Client: What is the starting design, and how does it sit on the target?

Consultant: The target is a DUF4154 domain-containing protein from Azospira: MRRCLLLLCCWPLWALANPPSEAAVKAALVANLANYAEWGEGNWSVRHTLICVAGRGPVVDSLLALDSQTLLGRRIGVSPRSRPAEARDCQVLFLGDAPGRSQGDWDLEWTQALATAPVLTVCEGEDLVSQGCMVGLAREGTQVAFDVNLAALRRANIRLSAHLLRLARTIYGRPR

The starting design is a 63-residue, three-helix minibinder: MISSLRFLLKLFVDQLKDAKEEGNEEEIRKIIKDAEEFLELFPGAVDEEDLEWFINEVKKILR

Here is the predicted structure of the unmutated complex.
Amino acid sequence: MRRCLLLLCCWPLWALANPPSEAAVKAALVANLANYAEWGEGNWSVRHTLICVAGRGPVVDSLLALDSQTLLGRRIGVSPRSRPAEARDCQVLFLGDAPGRSQGDWDLEWTQALATAPVLTVCEGEDLVSQGCMVGLAREGTQVAFDVNLAALRRANIRLSAHLLRLARTIYGRPR
Amino acid sequence: MISSLRFLLKLFVDQLKDAKEEGNEEEIRKIIKDAEEFLELFPGAVDEEDLEWFINEVKKILR
């Protein structure tokens, strides 16, 4: 047994020394979304995952700390973006706290500009559809949950795995 | 407060069950490697209860 990782007795000590925060948990979810998404046939890199962040906040900070890590055989790059046009090369875009603006208006500016771009848009909040994001991070008790807008995903030619979709709290925009 | 990404552990378990049922040893190794990388990269995202549950489920599958 070369790597029976599940017998690593040292793991609990590291977990206790670095207790989870809501922001760290949400960042982990965002970082893993790329592994369960498909962007048209030409938009997927086997070796690299580019995660972009816009705005501010603890989830943005947690994502930026993941830059240059490797996850599931892919190098993760995390890069800030200041304007929607600059995000068209991103595989995943996380929208953080709006800088000095209404959150809803700021979210919508980004998601409208990227509505048909092959960029998986992720935001926080309870109004995923009016924000225009494809995935919305939410809270359910003590767990991070997420909602999905399938209509938004289809407009961008992005598909999420059936395994991931079964775990979504709410799915909007199902086809008829 | 939020303490765990339990659903990602469930995702690994479900994938592992499918791979075991198919006898796909290469996929089994990949899924275990992926789970190891997740746990190492996100030490704060999984609490002790969820980790114990996950370890037990993997042991049952790989018997």

All structures and binding effects here are computed estimates, untested by experiment. The binder's N-terminal loop lies against target Glu22, Val25, Arg139 and Thr142 to Val144. In its first helix, Phe7, Leu8 and Leu11 cover target Leu29, Asn32, Tyr36, Phe146, His163 and Leu167. Its second helix meets target Ala28, Leu66, Leu71 and Leu72, and its third reaches target Trp11.

Client: Up, down or flat: how does the S3R, L5M, E37L mutant affect binding?

Consultant: Down, by prediction. In the parent sequence, our best design so far, Ser3 makes a backbone hydrogen bond with target Thr142, Leu5 touches target Val25 and Ala28, and Glu37 bonds to the target's Leu72 backbone. The mutant cannot be placed reliably, so the cause is unclear.

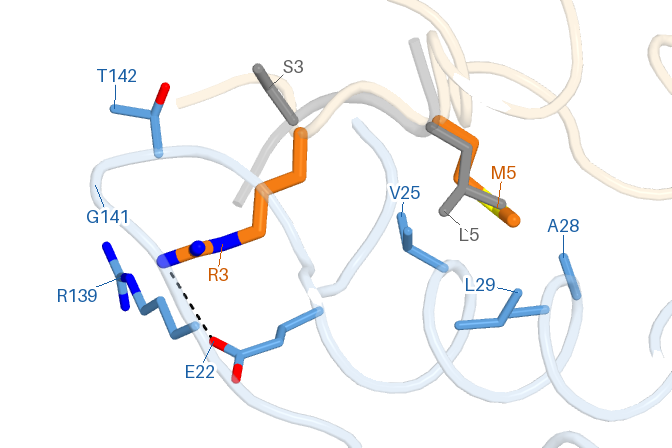
S3R and L5M near target Val25, Ala28 and Thr142, with old side chains gray, new ones orange and target residues blue. In every panel, a dashed line is a polar contact in that particular model; a bond that most other predictions lack is treated as absent in the text.

Client: I2V with F12Y: keep or toss?

Consultant: Either; predicted binding is about the same, so the parent sequence stays. Val2 trades isoleucine's broad contact around target Glu22 and Arg139 for target Pro19. Tyr12, like the phenylalanine, only grazes target Tyr36.

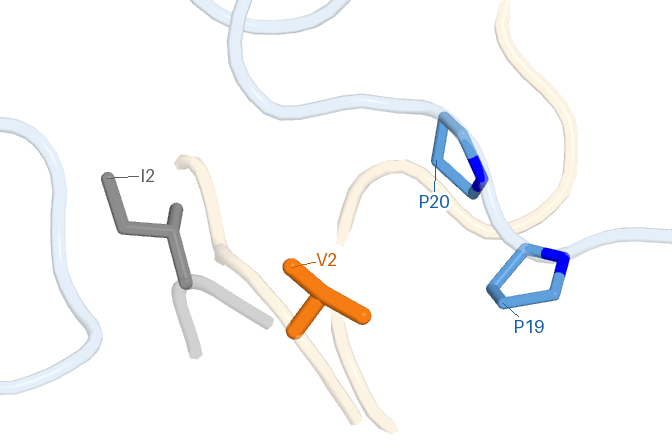
I2V near target Pro19 and Pro20, with the old binder laid onto the new pose.

Client: Do I2M, L11D, F42Y and K59E make the binder stickier?

Consultant: No, less sticky in the model, with no dependable pose. Asp11 puts a charge where leucine met target Tyr36, His163 and Leu167, and Tyr42 adds a hydroxyl where phenylalanine met target Ala28, Leu66 and Leu71. Either could be costly on such greasy surfaces, though Ile2's contacts are also at stake. Lys59 has no steady partner.

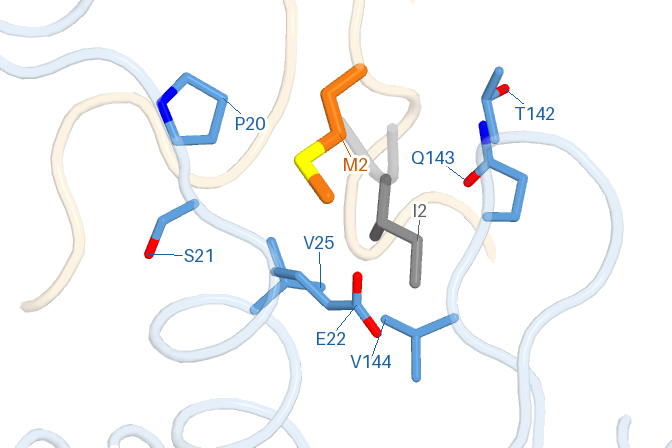
I2M near target Glu22, Val25 and Thr142, with the mutant laid onto the earlier pose.

Client: Would ordering M1S, I2V, G44D give me a better binder?

Consultant: No, an equivalent one is predicted. Ser1 and Asp44 only skim the target, as their predecessors do, and Val2 retains target Glu22 and Arg139. Binder Ala45 and Asp47 gain contacts while Leu5 and Leu8 lose some, perhaps an even trade.

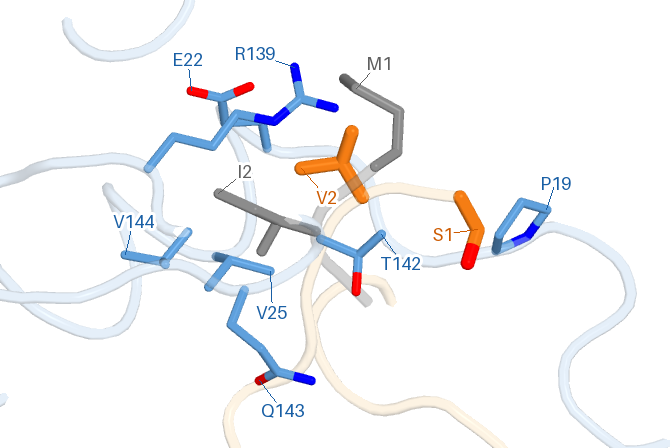
I2V and M1S near target Pro19, Glu22 and Arg139.

Client: Should I expect I2W, L41E, A45G and F54L to boost binding?

Consultant: No, expect little change. Trp2 covers much of isoleucine's patch, Glu41 keeps target Leu71 but loses Gln69, and positions 45 and 54 remain marginal. Binder Asp18 gains a salt bridge with target Arg166, without net benefit.

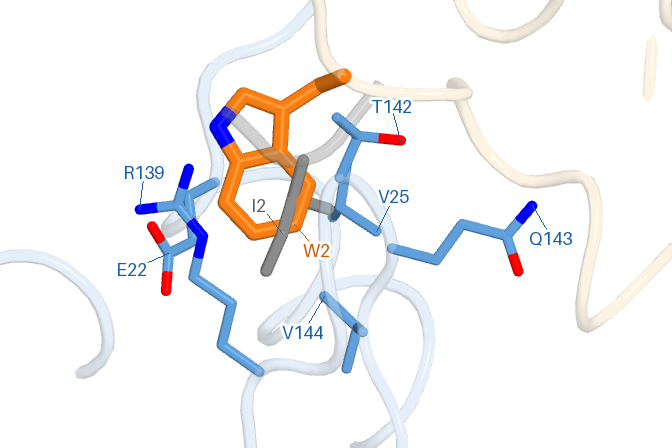
I2W near target Glu22, Arg139, Thr142 and Gln143.

Client: How is binding affected by Q15R and P43K?

Consultant: Positively, the model says, and this becomes the parent sequence. Gln15 hardly reaches target Tyr36, whereas Arg15 lies against Tyr36 and His163. Lys43 meets target Trp14, where proline had no steady contact. Long, positively charged side chains suit aromatic rings, so both may contribute.

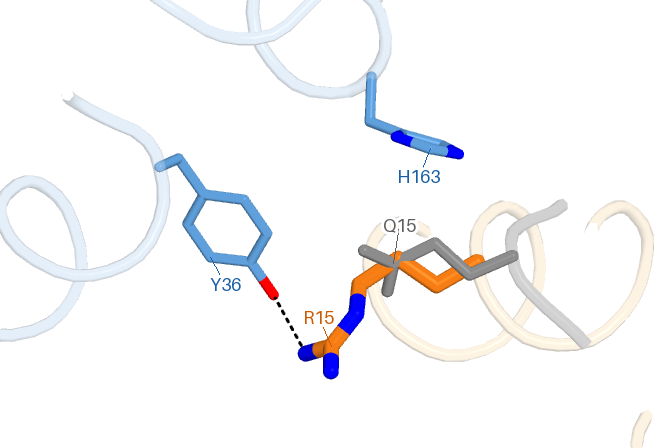
Q15R beside target Tyr36 and His163.

Client: Up, down or flat for M1E with E37Q?

Consultant: Flat, as predicted, so neither is adopted. Glu1 finds no partner, losing methionine's faint touch on target Pro20. Gln37 preserves glutamate's hydrogen bonds to the backbone of target Leu72 and Gly73, suggesting the charge is dispensable.

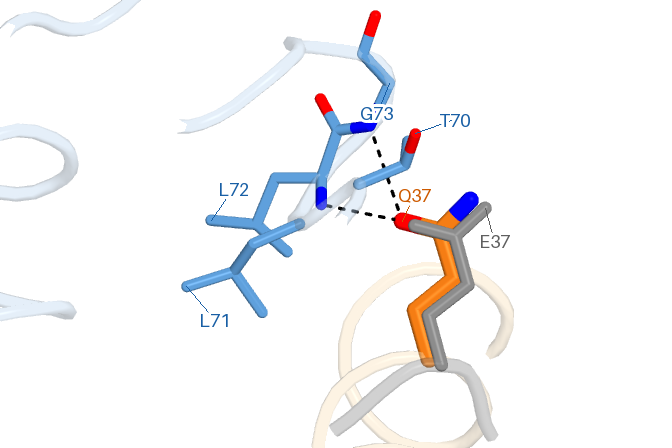
E37Q beside target Leu72 and Gly73.

Client: S3H, G44A, A45I and F54I: keep or toss?

Consultant: Keep; predicted binding improves greatly, giving a new parent sequence. Ile45 rests on target Ala24, where alanine merely brushed Pro20. His3 gives up serine's contact with target Val25 and skims Thr142 and Gln143, while binder Ser4 gains a backbone hydrogen bond to that Gln143. Ala44 and Ile54 make no steady contact. Better hydrophobic filling at 45 is plausible, but no substitution is isolated.

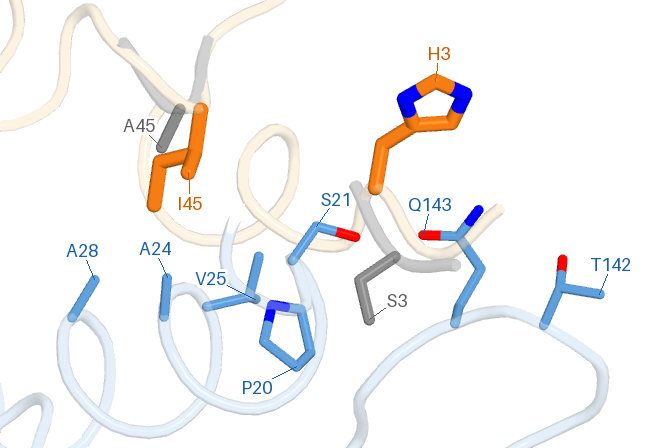
S3H and A45I near target Ala24, Val25, Thr142 and Gln143.

Client: Do F7M, L8F, K10A and E37Q make it stickier?

Consultant: No, far less sticky by prediction. Met7 touches target Phe146 in place of phenylalanine's Val25, Leu29 and Val144, and Ala10 loses lysine's contact with target Leu167. Phe8 meets target Ala28 and Leu29 as leucine does, but may be too bulky against that helix. Gln37 keeps its hydrogen bonds.

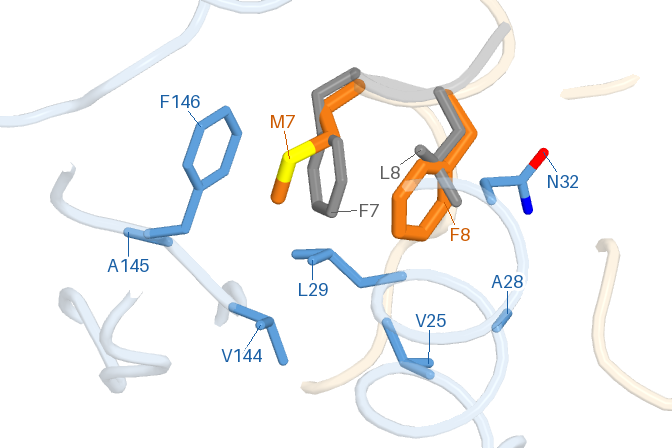
F7M and L8F near target Ala28, Leu29 and Phe146.

Client: Would ordering H3F, F7L, E37Q give me a better binder?

Consultant: Yes, a better one is predicted, and it becomes the parent sequence. Phe3 spreads over target Ser21, Glu22, Arg139, Thr142 and Gln143, far beyond histidine's light touch; the ring probably suits the nonpolar parts of those polar residues. Leu7 shifts to target Phe146 and Leu167, another hydrophobic patch. Gln37 loses its hydrogen bonds, so those seem inessential.

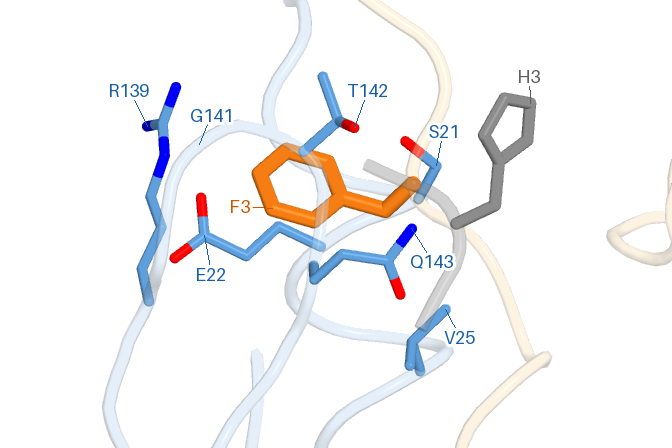
H3F among target Ser21, Glu22, Arg139 and Thr142.

Client: Should I expect a boost from M1T, S4N, L8Y and R15N?

Consultant: No, expect a steep decline, with no trustworthy pose. Tyr8 brings a large ring where leucine fits target Ala28, Leu29 and Asn32, and Asn15 may be too short to replace arginine on target Tyr36 and His163. Met1's packing on target Arg139 and Ser4's light contacts could matter too.

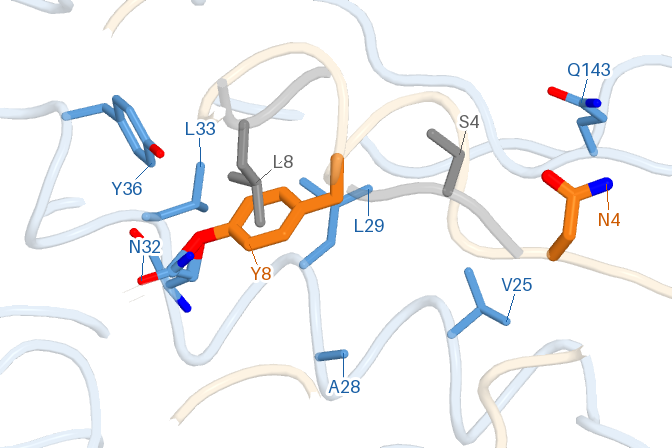
L8Y and S4N near target Ala28, Leu29, Asn32 and Gln143.

Client: How is binding affected by M1E, L5A and D14S?

Consultant: Positively in the model, so all three enter the parent sequence. Glu1 replaces methionine's packing on target Arg139 with a salt bridge. It found no partner earlier, so the altered loop may help position it. Ser14 gives up aspartate's salt bridge but hydrogen bonds to target His163 and Arg166. Ala5 loosens leucine's contact with target Val25.

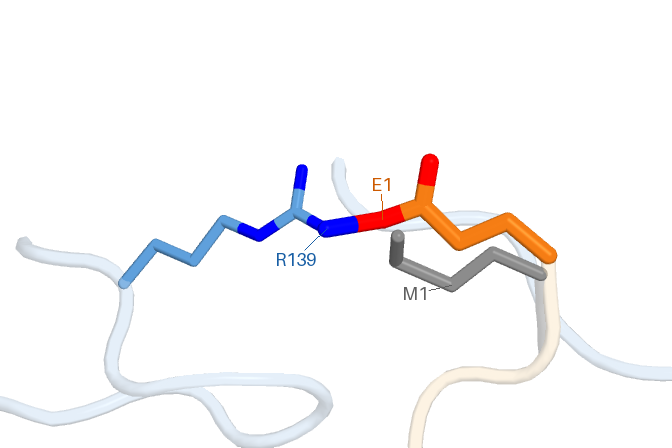
M1E beside target Arg139, with the old binder laid onto the new pose.

Client: Up, down or flat for E25R, E48G and L51F?

Consultant: Flat, by prediction. Phe51 extends leucine's contact with target Trp11 to the target's Leu7 and Trp14, to no evident advantage. Position 25 stays off the interface, and Gly48 loses only a glancing touch on target Ala15.

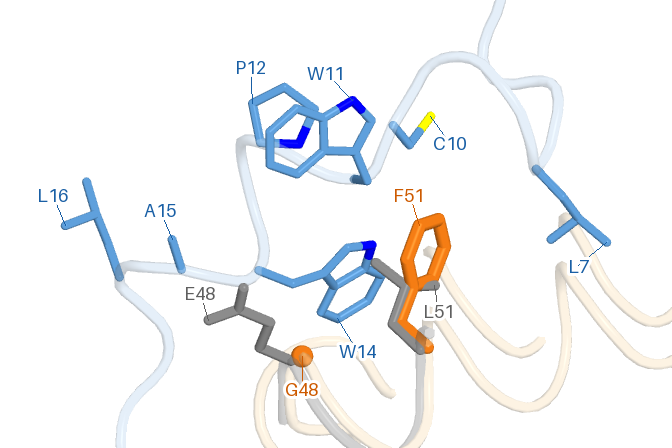
L51F and E48G near target Leu7, Trp11, Trp14 and Ala15.

Client: L8F, E36A and L39A: keep or toss?

Consultant: Toss; predicted binding worsens sharply. Phe8 keeps target Ala28 and Leu29 but swaps Asn32 for Val25. Position 36 has no steady contact, and Leu39 only grazes target Trp14. An aromatic at 8 again accompanies a large drop, suggesting crowding, though trimming Leu39 might also weaken the binder's fold.

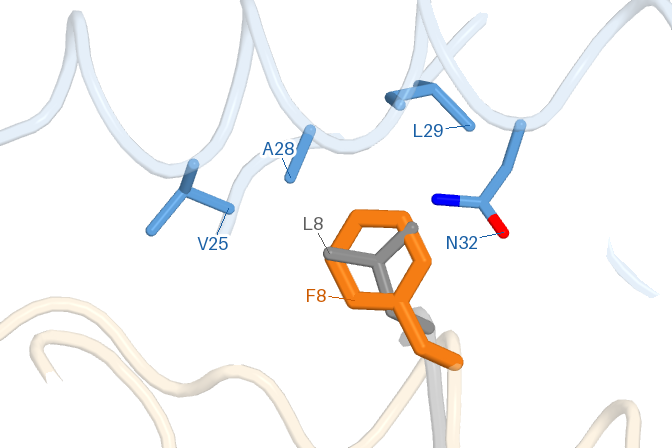
L8F against target Val25, Ala28, Leu29 and Asn32.

Client: Do L41V, V46I and D47S make it stickier?

Consultant: No, about equally sticky in the model. Val41 keeps target Leu71 and loses Gln69, as glutamate did, so that second contact looks expendable. Neither Ile46 nor Ser47 engages the target steadily.

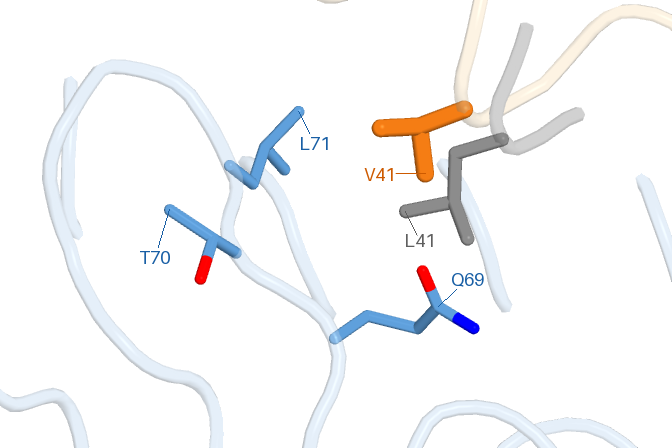
L41V beside target Gln69 and Leu71.

Client: Would ordering E1V, R15Q, L39V, L41P give me a better binder?

Consultant: No, a much worse one is predicted. Val1 forfeits the salt bridge to target Arg139. Gln15 hydrogen bonds to target Tyr36 but lacks arginine's packing on it, and Val39 leaves target Trp14. Pro41 still touches target Leu71, yet proline may distort its helix, which could explain binder Ile45 losing target Ala24.

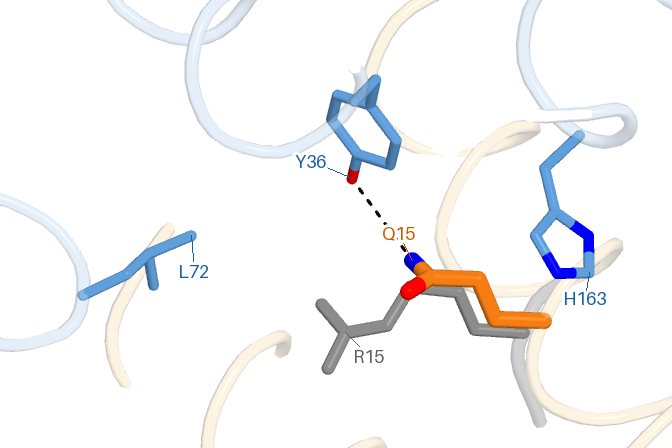
R15Q near target Tyr36 and His163.

Client: Should I expect L7D with R29L to boost binding?

Consultant: No, expect a large decline. Asp7 loses target Phe146 and scarcely reaches Leu167, and the binder's loop loses its bonds to target Arg139 and Thr142. Position 29 has no steady contact either way, so a charge on this hydrophobic patch is the likelier cause.

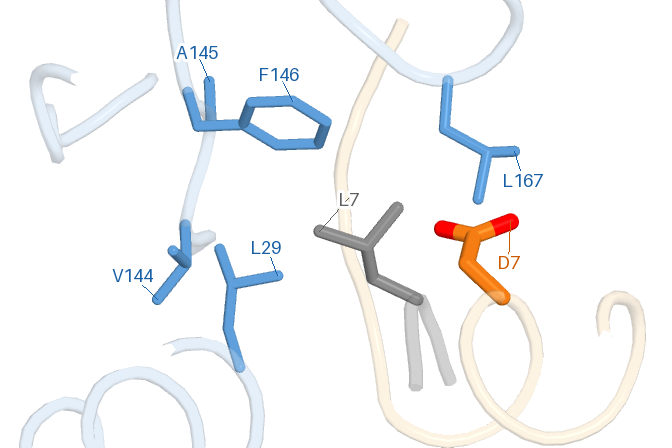
L7D near target Phe146 and Leu167.

Client: How is binding affected by I2D, F3Y, L7F and E40K?

Consultant: Negatively, by prediction. Tyr3 adds hydrogen bonds to target Glu22 and Arg139 but loses Val144. Phe7 moves from leucine's site to target Val25, Leu29 and Val144. Asp2 still touches target Pro19, and position 40 stays clear. The contacts single out no cause.

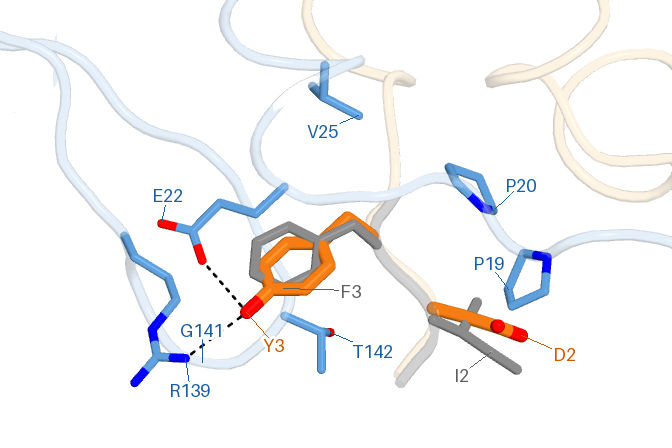
F3Y and I2D near target Pro19, Glu22 and Arg139.

Client: Up, down or flat for F3Y, F12L and E25P?

Consultant: Down, in the model. Tyr3 makes the same new hydrogen bonds but loses target Gln143, Val144 and the backbone bond to Pro20, so its hydroxyl may cost the ring its fit. Leu12 also has a weaker hold on target Leu72 than phenylalanine, and Pro25, though off the interface, could disturb its helix.

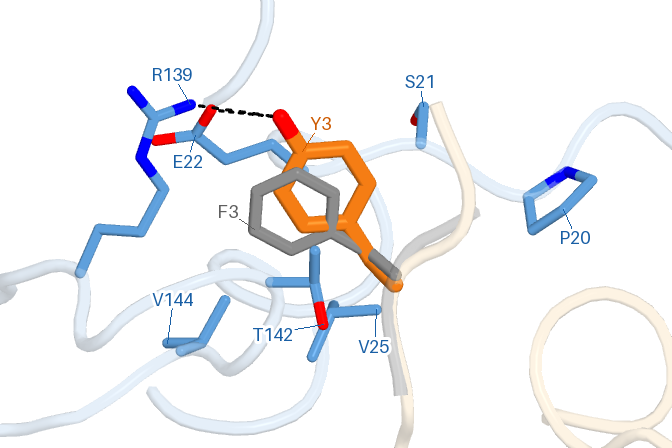
F3Y among target Pro20, Glu22, Arg139 and Val144.

Client: Which design is best overall, and what does this target want?

Consultant: The best comes from the M1E, L5A, D14S step, with a confidently modelled interface and far better predicted binding than the start: EIFSARLLLKLFVSRLKDAKEEGNEEEIRKIIKDAEQFLELFKAIVDEEDLEWIINEVKKILR

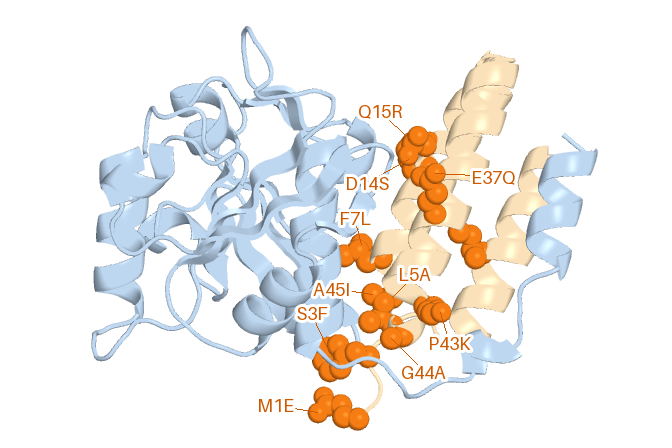
The final complex, target pale blue and binder pale orange, with side chains that differ from the start as orange spheres.

Consultant: The predictions favor a hydrophobic center: binder Leu7 on target Phe146 and Leu167, Leu8 on target Ala28 and Leu29, Leu11 on target Tyr36 and Leu164, Phe42 on target Leu66 and Leu71, and Ile45 on target Pro20, Ala24 and Val25. In the binder's loop, they favor phenylalanine at 3 and glutamate at 1, both against target Arg139. At the polar edge, they favor binder Arg15 along target Tyr36 and His163, Ser14 and Asp18 meeting target His163 and Arg166, and Lys43 on target Trp14.

Binder positions 2, 37, 41 and 51 tolerate some variation. The predictions argue against aspartate at 7 or 11, aromatics at 8, tyrosine at 3, shorter side chains at 15 and proline within helices, though each appears only alongside other substitutions.